Scientist: The starting design is a nanobody against TsaE, a tRNA threonylcarbamoyladenosine biosynthesis protein from Planctomycetota.

Target: MNILRENRDDLSSTTLHMQTRGVEETVMLGNRIGALLQPSDVIALIGQLGAGKTHLVKGIAEGVGIKDRSVVTSPSYILMNHYRGKLPIYHFDAYRLESPEEMYDIDCMEFFWGDGVSVIEWADKIMECLPDEHINITMETINNTTRDILISYSGERHKDFMKGLRVMLSA

Nanobody: EVQLVESGGGVVQPGGSLRLSCVASRIIVSSHPMAWYRQTPGNQRDWLATIESKGKIYYADSVKGRFTVSRDNAKNTVYLQMNSLRPEDTALYYCRDGNLNYWGQGTLVTVSS

Co-folded model of the target and the binder:
Amino acid sequence: MNILRENRDDLSSTTLHMQTRGVEETVMLGNRIGALLQPSDVIALIGQLGAGKTHLVKGIAEGVGIKDRSVVTSPSYILMNHYRGKLPIYHFDAYRLESPEEMYDIDCMEFFWGDGVSVIEWADKIMECLPDEHINITMETINNTTRDILISYSGERHKDFMKGLRVMLSA
Amino acid sequence: EVQLVESGGGVVQPGGSLRLSCVASRIIVSSHPMAWYRQTPGNQRDWLATIESKGKIYYADSVKGRFTVSRDNAKNTVYLQMNSLRPEDTALYYCRDGNLNYWGQGTLVTVSS
Repeated sequence: MNILRENRDDLSSTTLHMQTRGVEETVMLGNRIGALLQPSDVIALIGQLGAGKTHLVKGIAEGVGIKDRSVVTSPSYILMNHYRGKLPIYHFDAYRLESPEEMYDIDCMEFFWGDGVSVIEWADKIMECLPDEHINITMETINNTTRDILISYSGERHKDFMKGLRVMLSA
Repeated sequence: EVQLVESGGGVVQPGGSLRLSCVASRIIVSSHPMAWYRQTPGNQRDWLATIESKGKIYYADSVKGRFTVSRDNAKNTVYLQMNSLRPEDTALYYCRDGNLNYWGQGTLVTVSS
């Protein structure tokens, strides 16, 4: 994995810019992210179809220690999968949502403020529903094997997460 | 070093009301998301409500319309106004700092006739 530093004026950096080459590096990045997550963390995952969002979520699930998906108890909407691990993952896919109100209809705040981690694909459709302080991940396809990945946060909540991630990725 | 102290719990009849207080030290409640939870014996803590630092407020469906979150920045205090109380609202109620993941010790609410 290659870390690209484009904001040299922000040394504490609320932003980490990097590239992955191939599915295995994207899954490994997800694994590193997952190892640093805590209860009530929310990840907004944004990227076009085929950018590798679901591969990253697979890595995140491995990183939090998920062994078994059979305990999913989500609403009957096709919006969310529930993965059991040391931290539950509530995996949302907002692609087919017609409005942000559909997130409220499934009581999304109980997941966001609950005992696990929420990962929302296509989160740009429902940004107004997210907690003010959340992790943003943007993925763009550069070529067949390379993805451009931007990880960022605002506020104070995720400062230690970002510091830990930089250590794990760049030593 | 951060302390959250809940108070205002007690015994109340069904249909009654209570106001819980969460007094914070070493943080400013208007700068952190603050949340209320409750727990019955043998169960996990249930989320009830959150007030974001910018003032946006969310409620769990189970308490929407009956409970109201507010804060008094001058007193560095977050409140939970609980109306139309039911026996199933009997629980230990906790205040939480959402950024630092600190919890208070809890205040007991008992709803019984």

How does it sit?

Colleague: With each chain numbered sequentially, without an antibody scheme, the binder's Pro33, Trp47 and Thr50 gather around target Trp113, whose backbone hydrogen-bonds to binder Tyr37. The binder's Trp47, Tyr58 and Ala60 together cover the target's helical Met109 and Glu110. In CDR2, Glu52 bonds to the backbone of target Asp132, while CDR3 reaches target Ser40 and Arg157. These structures and every change in binding are computational predictions, not observations.

Scientist: What does the first trial, I28T, do?

Colleague: Predicted affinity rises, making this the incumbent, the design that further mutations build on. Neither isoleucine nor threonine at this CDR1 position touches the target consistently, so contacts don't explain the gain.

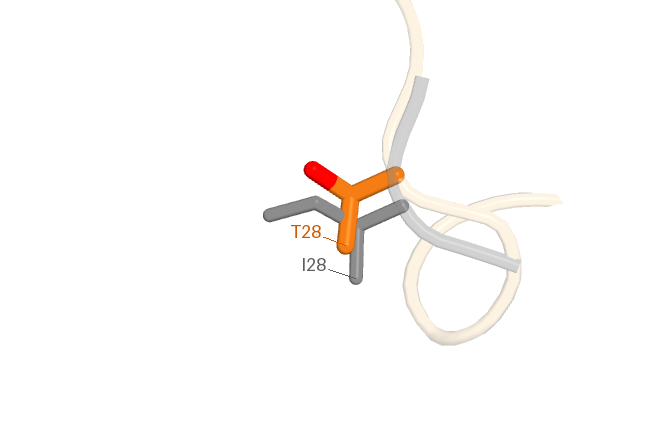
I28T has no target residue near enough to draw; close-ups show the old side chain gray, the new one orange and target residues blue. These views use one predicted model apiece and draw its polar contacts as dashes; the text follows the consensus of the predictions, so the two can differ.

Scientist: And N99D, in CDR3?

Colleague: It comes out ahead in the prediction and is kept. Asn99 hydrogen-bonds to target Glu133 and rests against Arg157. Aspartate loses that bond and sits near Glu133's like charge, but touches both target Glu156 and Arg157. Perhaps the arginine's positive charge compensates.

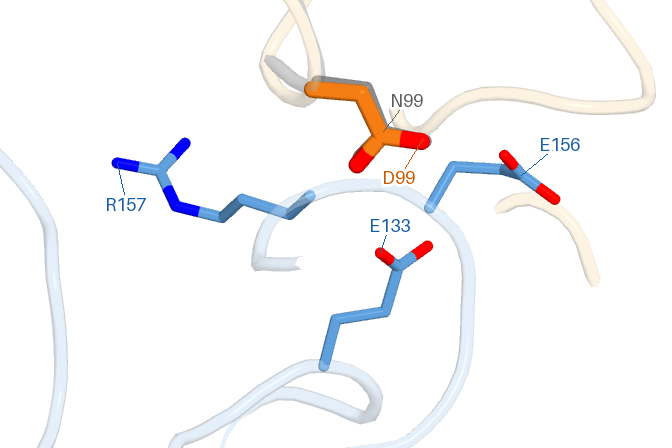
N99D with target Glu133, Glu156 and Arg157.

Scientist: What about reversing a charge with E52R?

Colleague: Predicted affinity falls sharply. Glu52 lies against target Asp132 and bonds to its backbone despite their shared charge. Arginine looks complementary, yet the model finds no reliable placement for the binder.

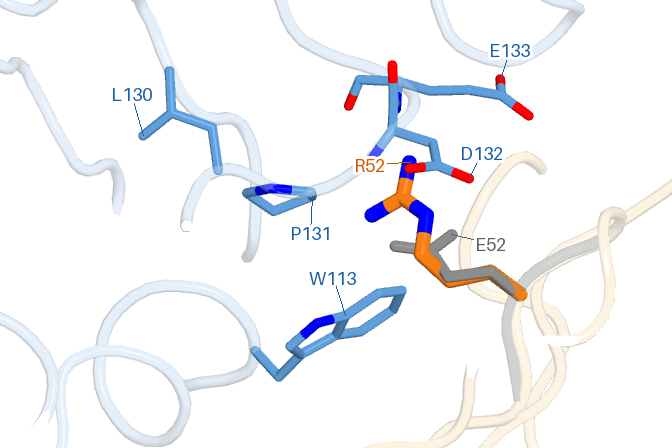
E52R overlaid on the earlier pose, with target Trp113, Pro131 and Asp132.

Scientist: How does R96N fare in CDR3?

Colleague: It underperforms badly in silico. Arg96 hydrogen-bonds to a target loop, at Ser40 and the backbone of Pro39. Asparagine may be too short to reach, and the pose becomes uncertain.

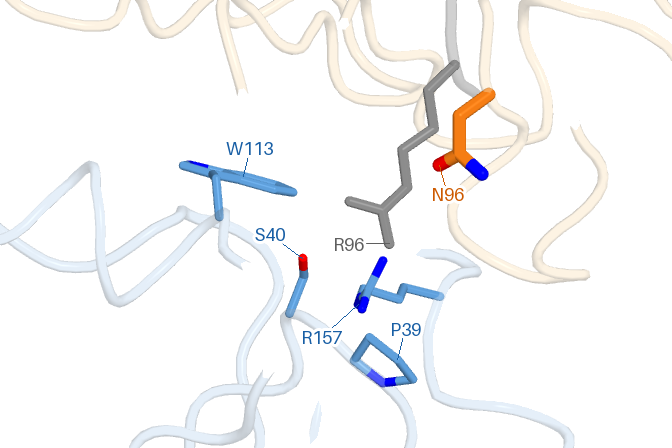
R96N with target Pro39, Ser40, Trp113 and Arg157.

Scientist: And an acid there, R96D?

Colleague: That comes out far behind in the prediction. It would remove the like-charge pairing of Arg96 with target Arg157, but it also removes arginine's hydrogen-bond donors, and no dependable pose emerges.

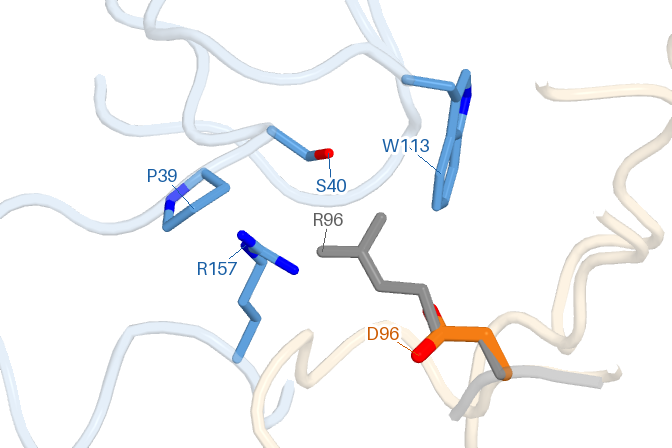
R96D overlaid on the earlier pose, with target Pro39, Ser40 and Arg157.

Scientist: What does Y58R do in CDR2?

Colleague: Predicted affinity is about unchanged, so tyrosine stays. Arginine keeps the contact with target Met109 and adds hydrogen bonds to the backbones of Glu128 and Leu130. Binder Glu52 gains contact with target Trp113 and Pro131, while binder Pro33 leaves Trp113, so the changes may cancel.

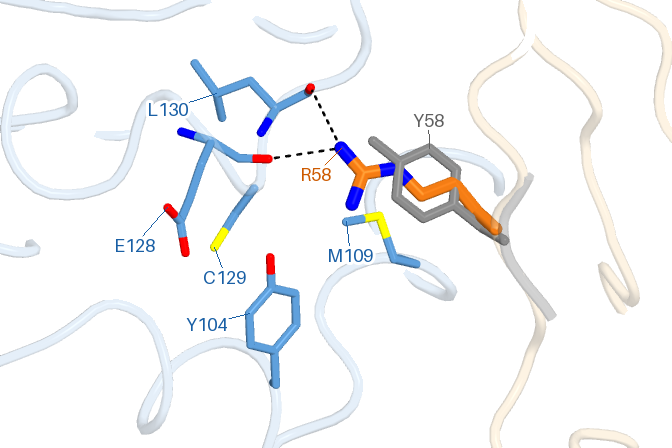
Y58R with target Met109, Glu128 and Leu130.

Scientist: What about R96M?

Colleague: It underperforms heavily in silico, without a trustworthy pose. Methionine is long and flexible but cannot replace arginine's bonds to target Pro39 and Ser40, which suggests that length alone is insufficient.

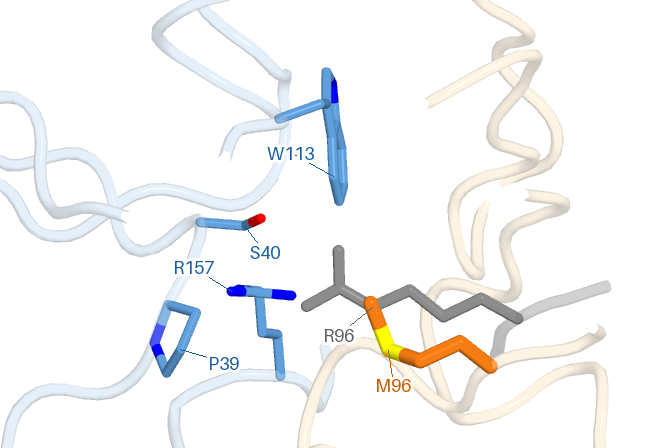
R96M with target Pro39, Ser40, Trp113 and Arg157.

Scientist: And N101H, further along CDR3?

Colleague: Predicted affinity falls. Asn101 only grazes target Gln38. Histidine settles against it, but binder Asp99 loses touch with target Glu156, possibly because the ring nudges the binder's loop.

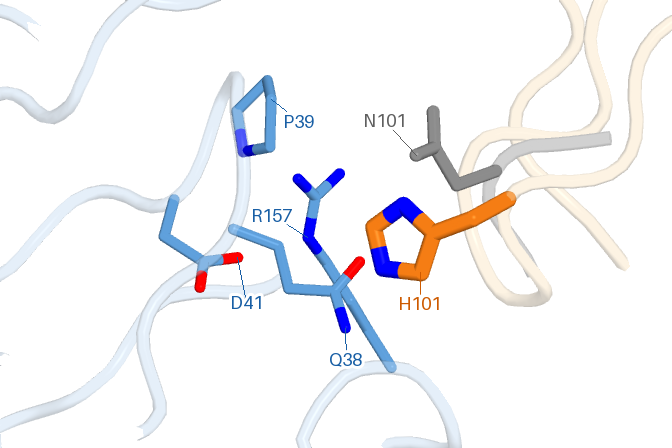
N101H with target Gln38, Pro39, Asp41 and Arg157.

Scientist: How does D99M compare?

Colleague: It lands far behind the incumbent in the prediction. Methionine still touches target Glu156 and Arg157 and avoids the repulsion from Glu133. This charged patch may simply suit a small polar group better than a greasy one.

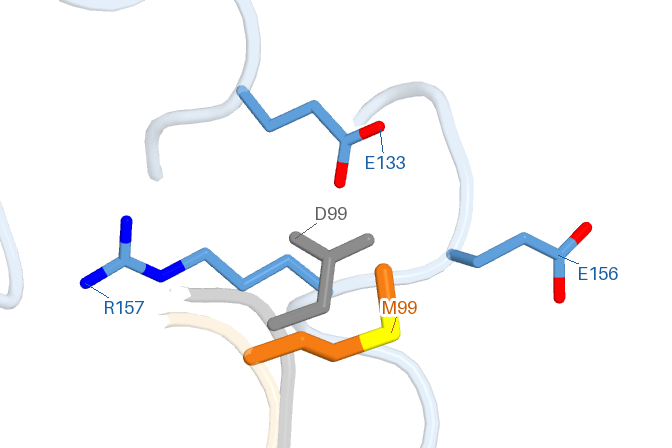
D99M with target Glu133, Glu156 and Arg157.

Scientist: What happens with E52H?

Colleague: Predicted affinity falls steeply. Histidine may be unable to reproduce glutamate's bond to the backbone of target Asp132, though the pose is too uncertain to tell.

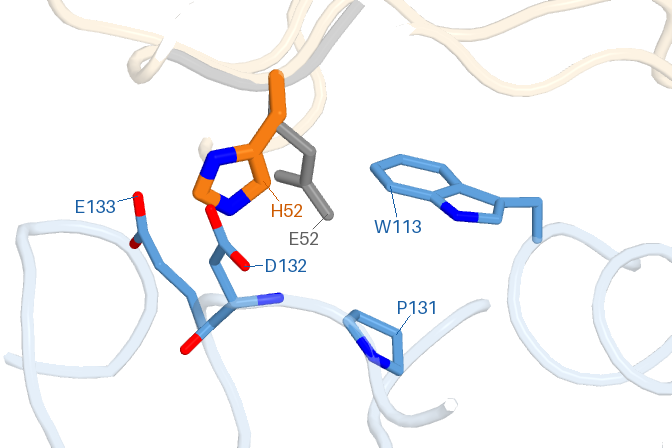
E52H overlaid on the earlier pose, with target Trp113, Pro131 and Asp132.

Scientist: And G98P, in CDR3?

Colleague: It outperforms the incumbent in silico and is carried forward with I28T/N99D. Gly98's backbone bonds to target Arg157, whereas proline's bonds to target Gln38, and the proline meets Trp113. Binder Glu52 and Tyr58 also reach Trp113, and Glu52 adds target Pro131. Binder Arg96 escapes the like charge of target Arg157, although binder Asp99 loses target Glu156. Proline plausibly stiffens the loop in a shape that fits around the tryptophan.

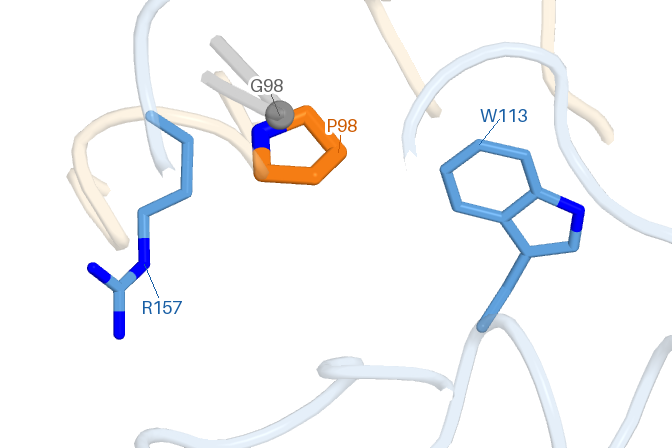
G98P with target Trp113 and Arg157.

Scientist: On that background, what does R96W do?

Colleague: Predicted affinity falls a long way. Tryptophan leans on target Pro39 but makes neither of arginine's hydrogen bonds. Binder Pro98 also loses target Gln38 and Trp113, perhaps displaced by the bulk.

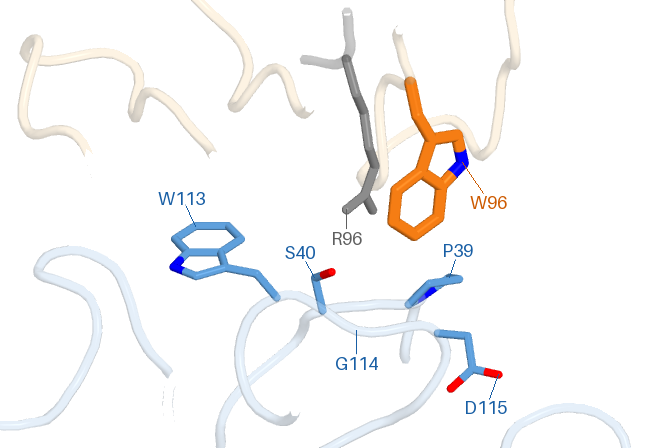
R96W with target Pro39, Ser40 and Trp113.

Scientist: How about a neutral amide, E52N?

Colleague: It comes out far behind in the prediction, with no convincing pose. Glu52 now touches target Trp113, Pro131 and Asp132, and the shorter, uncharged asparagine probably cannot maintain that arrangement.

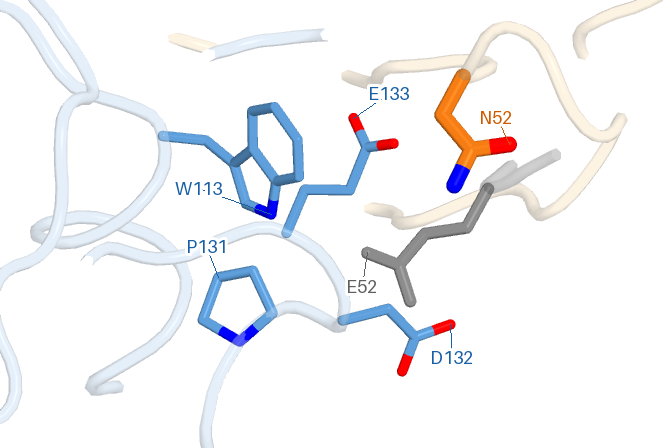
E52N with target Trp113, Pro131, Asp132 and Glu133.

Scientist: And E52R with Pro98 in place?

Colleague: It again underperforms severely in silico. Arginine does form a salt bridge with target Asp132 and bonds to the backbones of Glu128 and Leu130. But the binder shifts: its Pro33 and Tyr58 leave target Trp113, and its Arg96 loses the bond to target Pro39. The new contacts, including some from CDR3, apparently don't repay those losses.

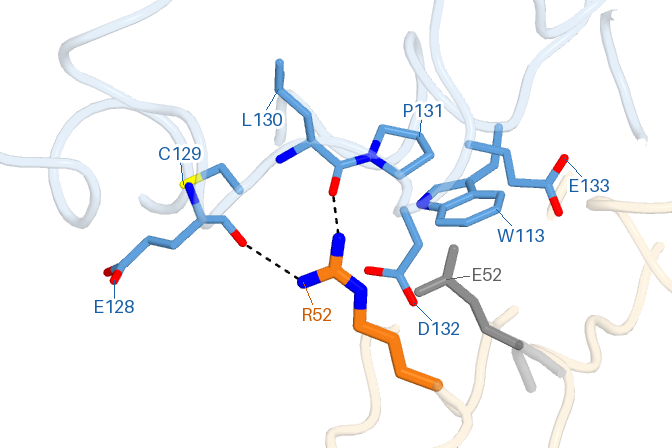
E52R with target Trp113, Glu128, Leu130 and Asp132.

Scientist: What does P33D do in CDR1?

Colleague: Predicted affinity falls greatly, and the binder cannot be placed with confidence. Proline's nonpolar ring rests on target Trp113, where a charged carboxylate would likely be costly to bury.

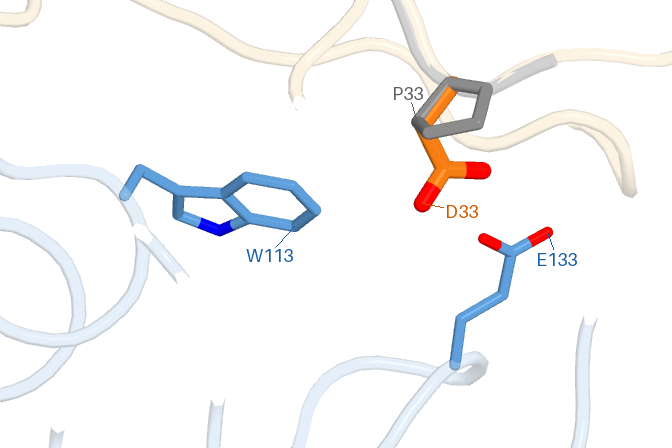
P33D overlaid on the earlier pose, with target Trp113 and Glu133.

Scientist: What about the shorter acid, E52D?

Colleague: It comes out behind in the prediction, though less so than the other replacements there. Aspartate loses the bond to target Asp132's backbone and sits near the negative charges of Asp132 and Glu133. Binder Ser53 gains bonds to Glu133, but binder Pro33 trades target Trp113 for Arg157, and binder Pro98 loses its bond to target Gln38. Both charge and reach seem to matter.

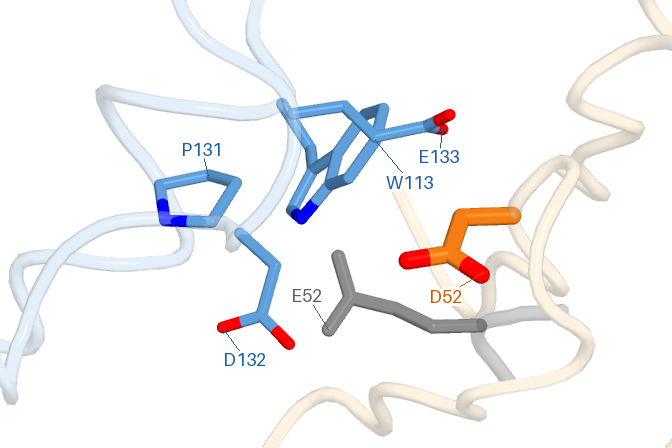
E52D with target Trp113, Pro131, Asp132 and Glu133.

Scientist: And T50V, in CDR2?

Colleague: It is about level in silico, so the incumbent stands. Valine, similar in shape, touches target Trp113 as threonine does, suggesting the hydroxyl is dispensable. Binder Lys56 gains a salt bridge with target Asp132, while binder Tyr58 slips off Trp113.

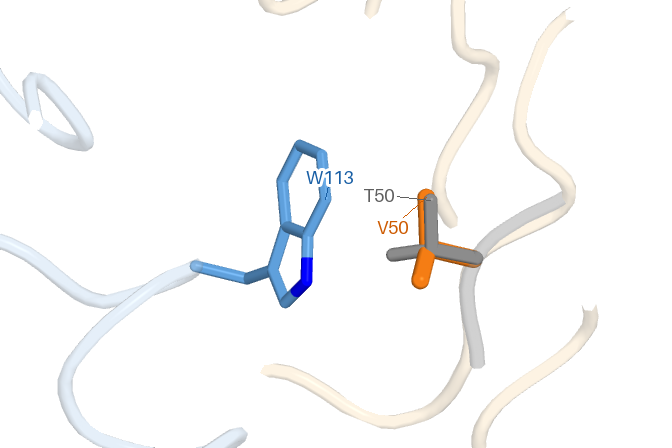
T50V with target Trp113.

Scientist: Which design is best overall?

Colleague: I28T/G98P/N99D, which comes out far ahead of the start in the prediction and has a confidently modelled interface.

Its sequence is: EVQLVESGGGVVQPGGSLRLSCVASRITVSSHPMAWYRQTPGNQRDWLATIESKGKIYYADSVKGRFTVSRDNAKNTVYLQMNSLRPEDTALYYCRDPDLNYWGQGTLVTVSS

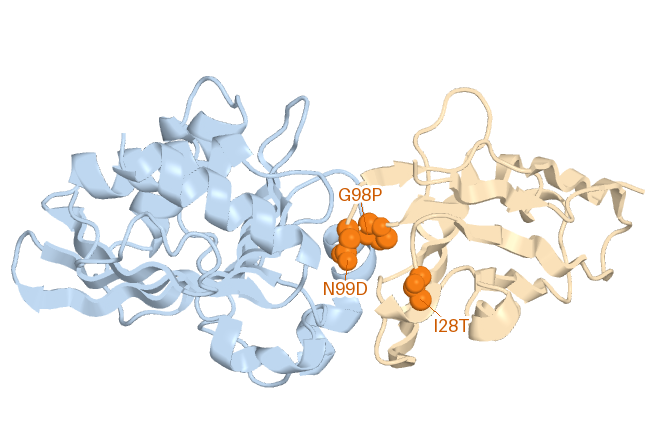
The final complex, with the target pale blue, the binder pale orange and the I28T/G98P/N99D side chains as orange spheres.

Scientist: So what does this target want from a binder?

Colleague: The predictions favor a largely nonpolar cradle for target Trp113, made from binder Pro33, Trp47, Thr50, Tyr58 and Pro98, with Tyr37 bonding to the target backbone. Valine is tolerated at binder position 50, and arginine at 58. They also favor two long polar anchors on the binder, Glu52 for the backbone of target Asp132 and Arg96 for target Pro39 and Ser40. Among the residues tried at the binder's edges, they prefer aspartate at 99, asparagine at 101 and, for unclear reasons, threonine at 28.

They argue against replacing either anchor, and against aspartate at 33, methionine at 99 or histidine at 101. In these models, relieving a like-charge pairing or adding a salt bridge is a poor trade when it costs the anchoring hydrogen bonds or the fit around target Trp113.